# Editing a minibinder against an Acuticoccus PepSY protein

A site that mixes charged and nonpolar side chains poses a chemical problem: a binder must cover the greasy surface without burying charges that have no partner. The target here, a PepSY domain-containing protein from Acuticoccus, presented such a mixture across helix, strand and loop.

Target sequence: MKKTLPAALVALAMTTPAALASETPSVAPDVADMPQVLRDIGLQVEGRRNDDDGIVEVWGTLPDGTRVEVHYSQRGVEDIEVRGRHATLPLEIIDNFVTEAAEIYPVLSHITRLTQIDQDDDGEVEMEGWTVDGRKVKAEFDRSGRLLDFERN

Starting minibinder, 72 residues: MTIEQLKAALKLIGKIYDLIEFAKEKGKDEIVKRLEELANRAIRKVENGEIDDEVLEEIKEELVQLFLEVIQ

Co-folded model of the target and the binder:
Amino acid sequence: MKKTLPAALVALAMTTPAALASETPSVAPDVADMPQVLRDIGLQVEGRRNDDDGIVEVWGTLPDGTRVEVHYSQRGVEDIEVRGRHATLPLEIIDNFVTEAAEIYPVLSHITRLTQIDQDDDGEVEMEGWTVDGRKVKAEFDRSGRLLDFERN
Amino acid sequence: MTIEQLKAALKLIGKIYDLIEFAKEKGKDEIVKRLEELANRAIRKVENGEIDDEVLEEIKEELVQLFLEVIQ
Repeated sequence: MKKTLPAALVALAMTTPAALASETPSVAPDVADMPQVLRDIGLQVEGRRNDDDGIVEVWGTLPDGTRVEVHYSQRGVEDIEVRGRHATLPLEIIDNFVTEAAEIYPVLSHITRLTQIDQDDDGEVEMEGWTVDGRKVKAEFDRSGRLLDFERN
Repeated sequence: MTIEQLKAALKLIGKIYDLIEFAKEKGKDEIVKRLEELANRAIRKVENGEIDDEVLEEIKEELVQLFLEVIQ
């Protein structure tokens, strides 16, 4: 008894190869659209990639040598995150994301390694990191630096 | 009380118990007592169906204040 396979499907869709971002720059990345806060913290851009929906990913190095990845859009900075297992964001960059940081610093004393800052459309800022005993901590602040919420996992 | 409000209340209760653990680690016995009272109030409001958005915000604000006191 013979089994007959169905006819092969014919795909007529034209596929355009995705352009790959260069990870080793031979030309300085085009960052003319980069938000001012990234210039203000001194980010030295080492590469750039377009993500979905108008989001741009850049990676590079802060003046203290910290390697970071940043996502931004026309709205501004979406997030900044350290690269590296033991890397920590320098705390002084926080002043670029809120109008007042004095109430933030006591909260951050519980985040041994600040690893990520996210910012939303309303200017609310989420800061993430890890405690020495390995718990994930997230703290959410308004634009004026007032604590709105926290999670300690 | 909606299902979404119930979920939010249960999440806040979980956060209260996590902060109780942290406050005990810090030796903040007075704050532990206040957190236990907050947890009991939140649980009673869930049991009685008394959760709305205003109650949720009041619980969250008190929880945030107590967290700030723990880290002092």

All structures and outcomes below were computed from predictions of the interface, and none was measured.

## F22L and I31V

My read on F22L with I31V was a probable gain in predicted affinity. The starting design had no reliable placement on the target, whereas this mutant docked with Leu22, on binder helix 1, against target His110. Binder Val31, on helix 2, made no lasting target contact. Leucine may have fitted where phenylalanine was too bulky, but neither edit was tested alone. Both were carried forward.

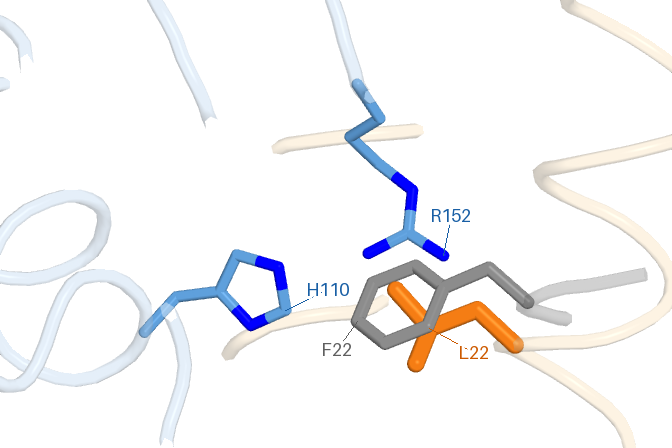
F22L beside target His110 and Arg152, with the old side chain gray, the new one orange and target residues blue. The close-ups each come from a single predicted structure, whose polar contacts are dashed; the discussion ignores those that don't recur across predictions.

## K15S and L68F

Had K15S and L68F been adopted, the predicted hold on the target would have been far weaker. On binder helix 1, Lys15 had formed a salt bridge with target Asp149, lain against Phe150 and hydrogen-bonded to its backbone. On helix 3, Leu68 had touched target Glu103 and Leu147. The mutant could not be placed reliably, perhaps because serine lacked the charge and reach, or phenylalanine crowded its neighbors.

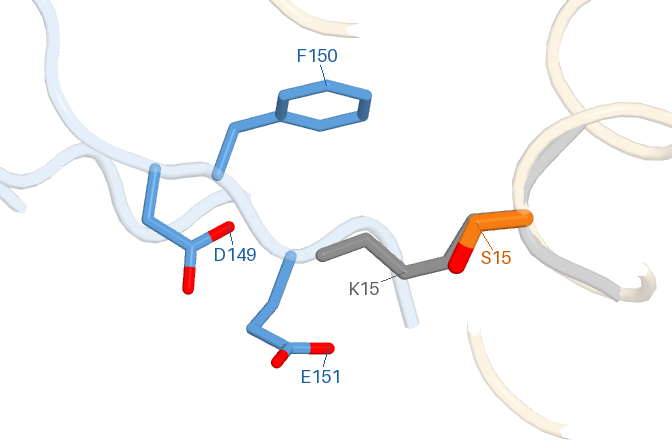
K15S laid onto the earlier pose, with target Asp149, Phe150 and Glu151.

## D18W and L63W

Relative to the best design so far, D18W with L63W weakened the modelled interaction. Binder Asp18 had bridged target Arg135 and Arg152, while binder Leu63 had rested on target Phe150. No dependable arrangement remained. Losing the arginines' counter-charge or adding two large rings could each have explained this.

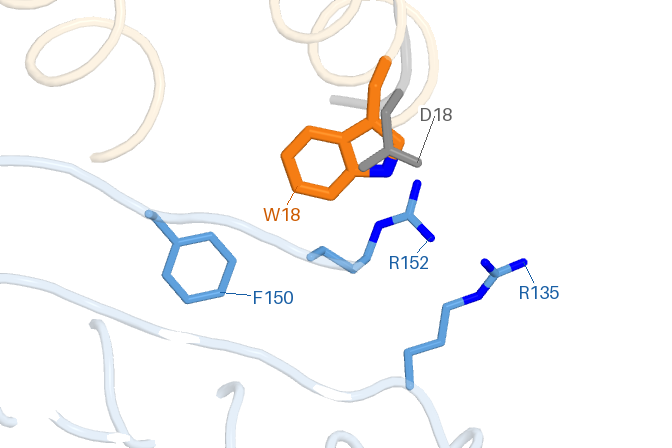
D18W with target Arg135, Phe150 and Arg152.

## E37R

My comment on E37R was that it seemed not to matter for predicted binding. Neither glutamate nor arginine at this helix 2 position kept in contact with the target, which probably explained why reversing the charge did so little. The edit was not kept.

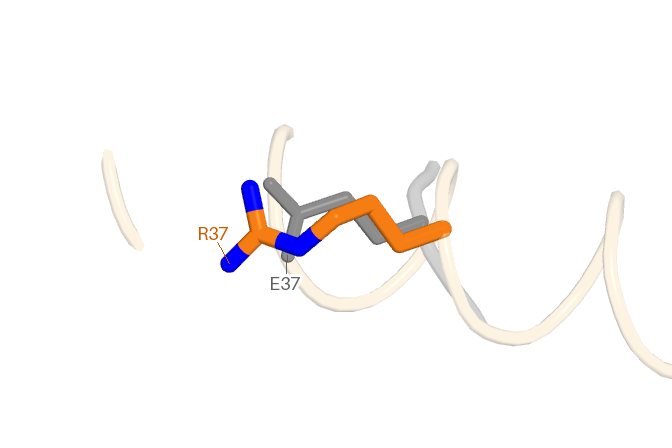
E37R, with no target residue close enough to draw.

## D18Q and F67Y

I read D18Q with F67Y as a large loss in predicted affinity. Binder Phe67, on helix 3, had nestled among target His110, Leu147 and Phe150, but the mutant's docking was uncertain. Tyrosine may have pushed a hydroxyl into a largely nonpolar patch, and neutral glutamine could not have replaced the salt bridges of binder Asp18.

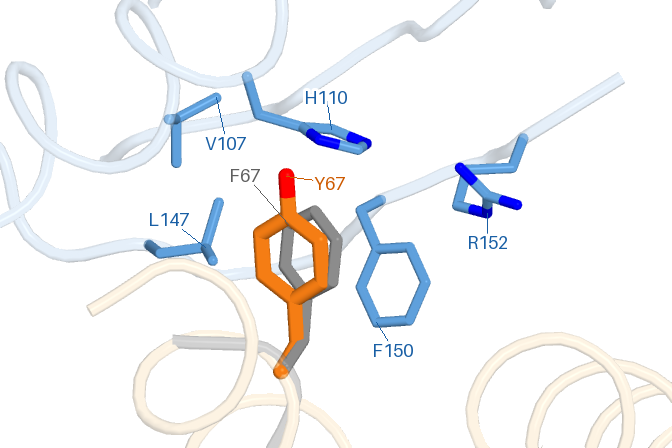
F67Y laid onto the earlier pose, with target residues including His110, Leu147 and Phe150.

## L22D

With L22D adopted, the target was expected to be held far more weakly. Binder Leu22 had covered target His110, and this edit alone left no convincing complex. Aspartate is short, charged and costly to strip of water, so it probably could not stand in for leucine's nonpolar packing.

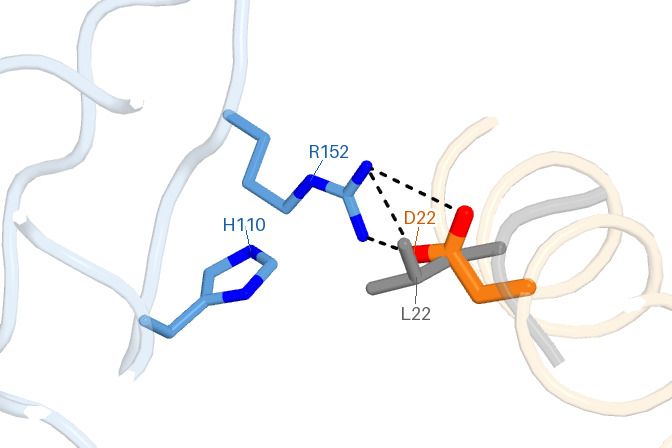
L22D with target His110 and Arg152.

## K60I and I71Y

Against the best design so far, K60I with I71Y made the computed interaction far weaker. On binder helix 3, Lys60 had only grazed target Leu148 and Asp149, while Ile71 had fitted against Pro106, Val107 and His110 of the target helix. The mutant found no settled position. Tyrosine may have been too large, although losing a positive charge near Asp149 could also have mattered.

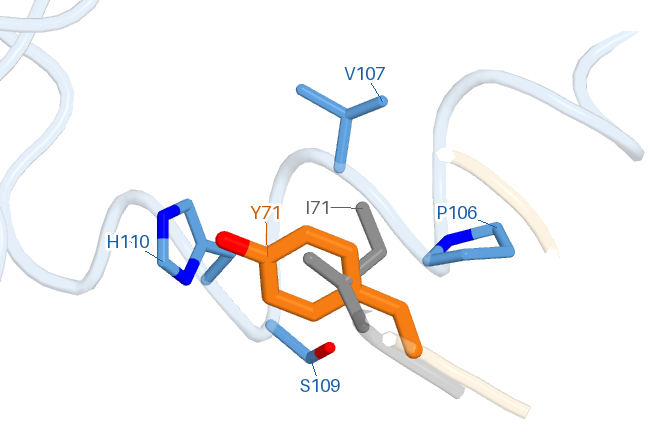
I71Y laid onto the earlier pose, with target Pro106, Val107, Ser109 and His110.

## K11S and I71T

My note on K11S with I71T was that it seemed to hurt predicted binding badly. Binder Lys11, on helix 1, had formed a salt bridge with target Glu151. Serine removed that charge, and threonine made binder position 71 smaller and more polar. Either could have accounted for the unreliable docking that followed.

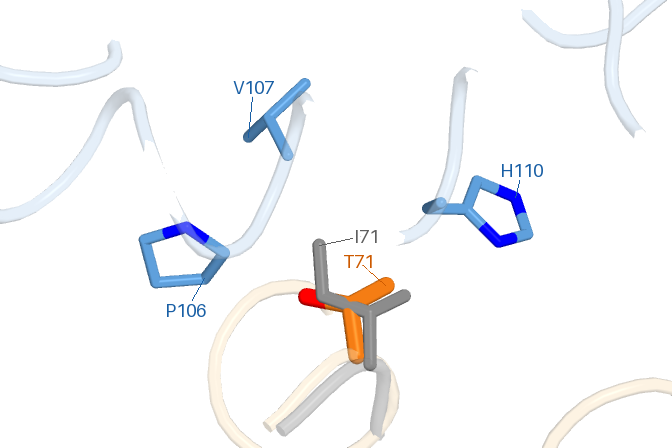
I71T laid onto the earlier pose, with target Pro106, Val107 and His110.

## K15I and I71S

My read on K15I with I71S was a steep drop in predicted affinity. No trustworthy placement emerged. Isoleucine could not pair with target Asp149 as lysine had, and serine offered little surface to target Pro106 and Val107, so the binder plausibly lost its grip on both strand and helix.

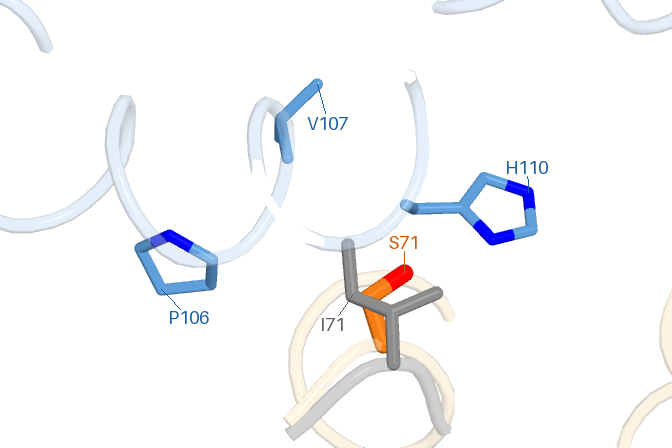
I71S laid onto the earlier pose, with target Pro106, Val107 and His110.

## L68K and I71H

Had L68K and I71H been adopted, the modelled grip would have been far looser. Both put polar side chains where binder helix 3 had packed with aliphatic ones, and the complex became uncertain. Lysine might have paired with target Glu103, but any such benefit apparently did not offset the disturbed packing.

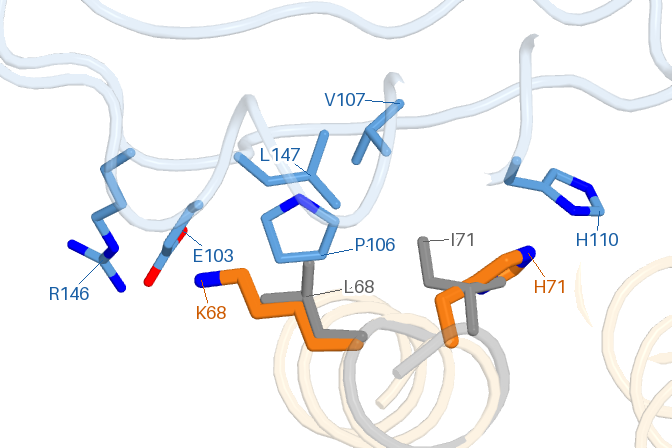
I71H and L68K laid onto the earlier pose, with target residues including Glu103, Pro106, His110 and Leu147.

## K11Y and L22F

Relative to the best design so far, K11Y with L22F greatly weakened the predicted interaction. Tyrosine removed the charge facing target Glu151, and phenylalanine returned to the position facing target His110. Like the starting design, this mutant lacked a clear docking mode despite retaining Val31. That suggested binder Leu22 mattered, though K11Y clouded the comparison.

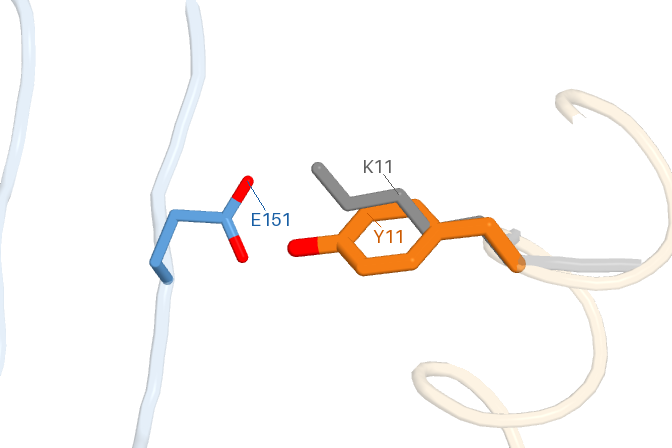
K11Y laid onto the earlier pose, with target Glu151.

## L22I and I71V

My comment on L22I with I71V was that it seemed to harm computed binding severely. Both binder positions had touched target His110, and both stayed aliphatic, yet moving a branch and removing a methyl group left no reliable complex. Shape probably mattered as well as hydrophobicity at one or both positions.

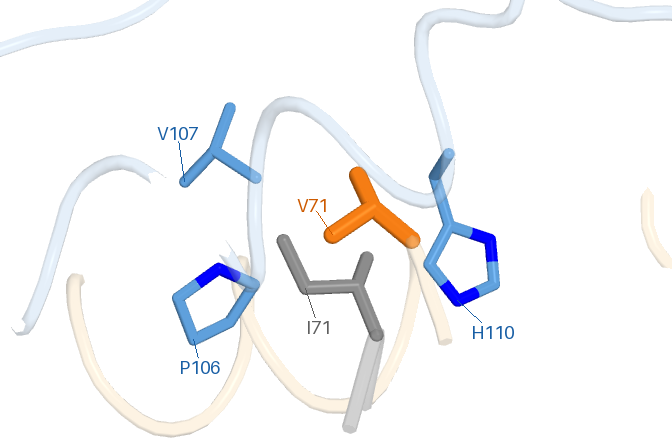
I71V with target Pro106, Val107 and His110.

## D18N and L63W

I read D18N with L63W as a major loss of predicted affinity. Placement was again doubtful. Asparagine kept aspartate's size without its charge for target Arg135 and Arg152, and tryptophan may have crowded target Phe150. The contacts did not explain why this pair fared worse than D18W with L63W.

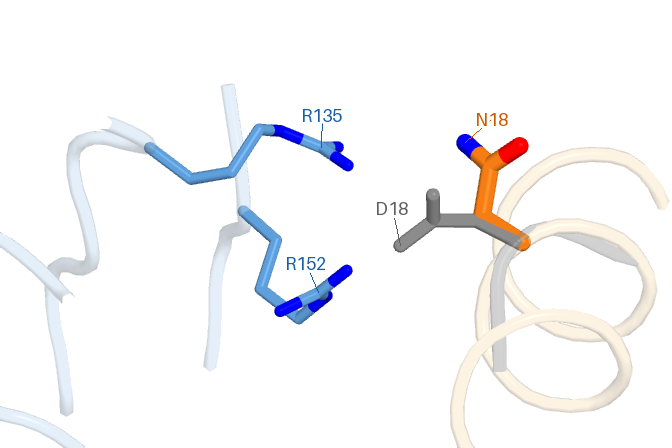
D18N laid onto the earlier pose, with target Arg135 and Arg152.

## K11V and L68Y

With K11V and L68Y adopted, the target was predicted to be held much more weakly. The mutant had no well-defined position. Valine offered target Glu151 no polar partner, and tyrosine, like phenylalanine before it, may have fitted poorly against target Glu103 and Leu147.

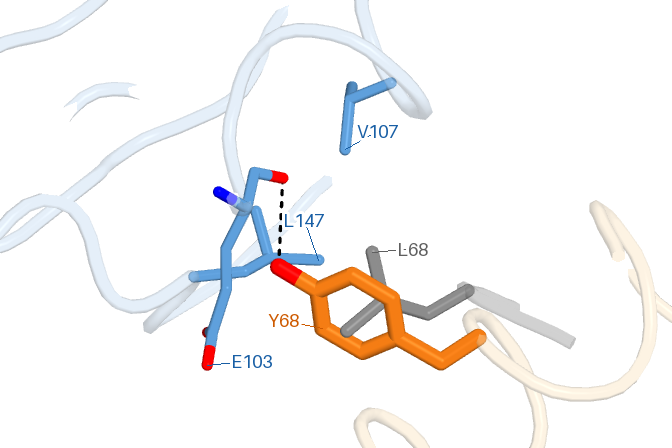
L68Y with target Glu103, Val107 and Leu147.

## Q65R

Relative to the best design so far, Q65R made the predicted interaction stronger. Binder Gln65, on helix 3, had made no persistent target contact. Arg65 formed a salt bridge with target Glu103 and a hydrogen bond to the backbone of target Leu147. Its long, charged side chain apparently gained enough to outweigh the like charge of target Arg146 nearby. The edit was carried forward.

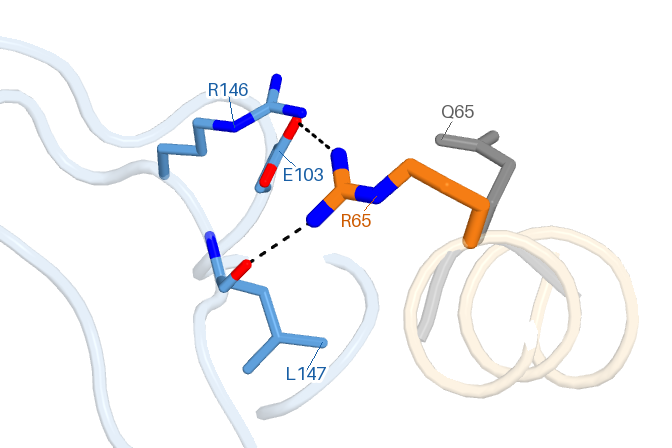
Q65R with target Glu103, Arg146 and Leu147.

## L10G and K11H

My note on L10G with K11H was that it seemed to help predicted binding greatly. On binder helix 1, position 10 made no stable target contact before or after, while His11 replaced lysine's salt bridge to target Glu151 with a hydrogen bond. Elsewhere, binder Lys60 gained a salt bridge with target Asp149. The binder may have seated itself a little differently, but the contacts did not fully explain so large a gain or show which edit caused it. Both were kept.

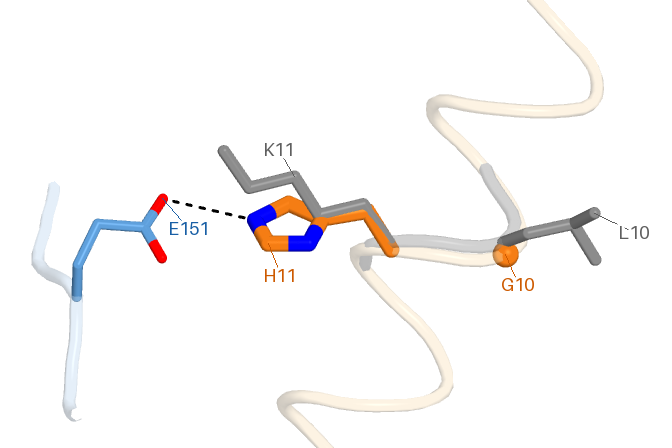
K11H and L10G with target Glu151.

## F22L, I31V, Q65R, L10G and K11H together

The best design overall carried these five edits. Its interface was modelled with confidence, and its predicted binding was far better than that of the starting design.

Final sequence: MTIEQLKAAGHLIGKIYDLIELAKEKGKDEVVKRLEELANRAIRKVENGEIDDEVLEEIKEELVRLFLEVIQ

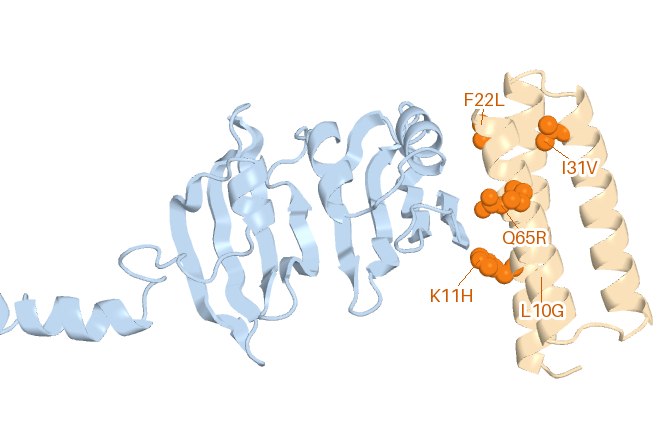
The whole final complex, with the target pale blue, the binder pale orange and side chains that differ from the start as orange spheres.

## What the predictions favored

Along the target's strands, the predictions favored complementary polar side chains: binder Lys15 against Asp149, Glu151 and the Phe150 backbone, binder Asp18 against Arg135 and Arg152, and binder Lys60 against Asp149. Binder His11, introduced alongside Gly10, gave target Glu151 a hydrogen-bond partner. Binder Arg65, reaching target Glu103, was the only gain traced to a single edit.

The favored packing came from closely fitted nonpolar side chains. Binder Leu22 and Ile71 met the target helix around His110, with binder Gln72 resting on target Pro106. Binder Leu63, Val64, Phe67 and Leu68 together covered target Leu147 and Phe150.

The predictions disfavored aspartate at binder position 22. They also disfavored mutants that removed the charge at 15 or 18, put aromatic rings at 63 or 68, added a hydroxyl at 67 or replaced Ile71, although those warnings all came from paired edits.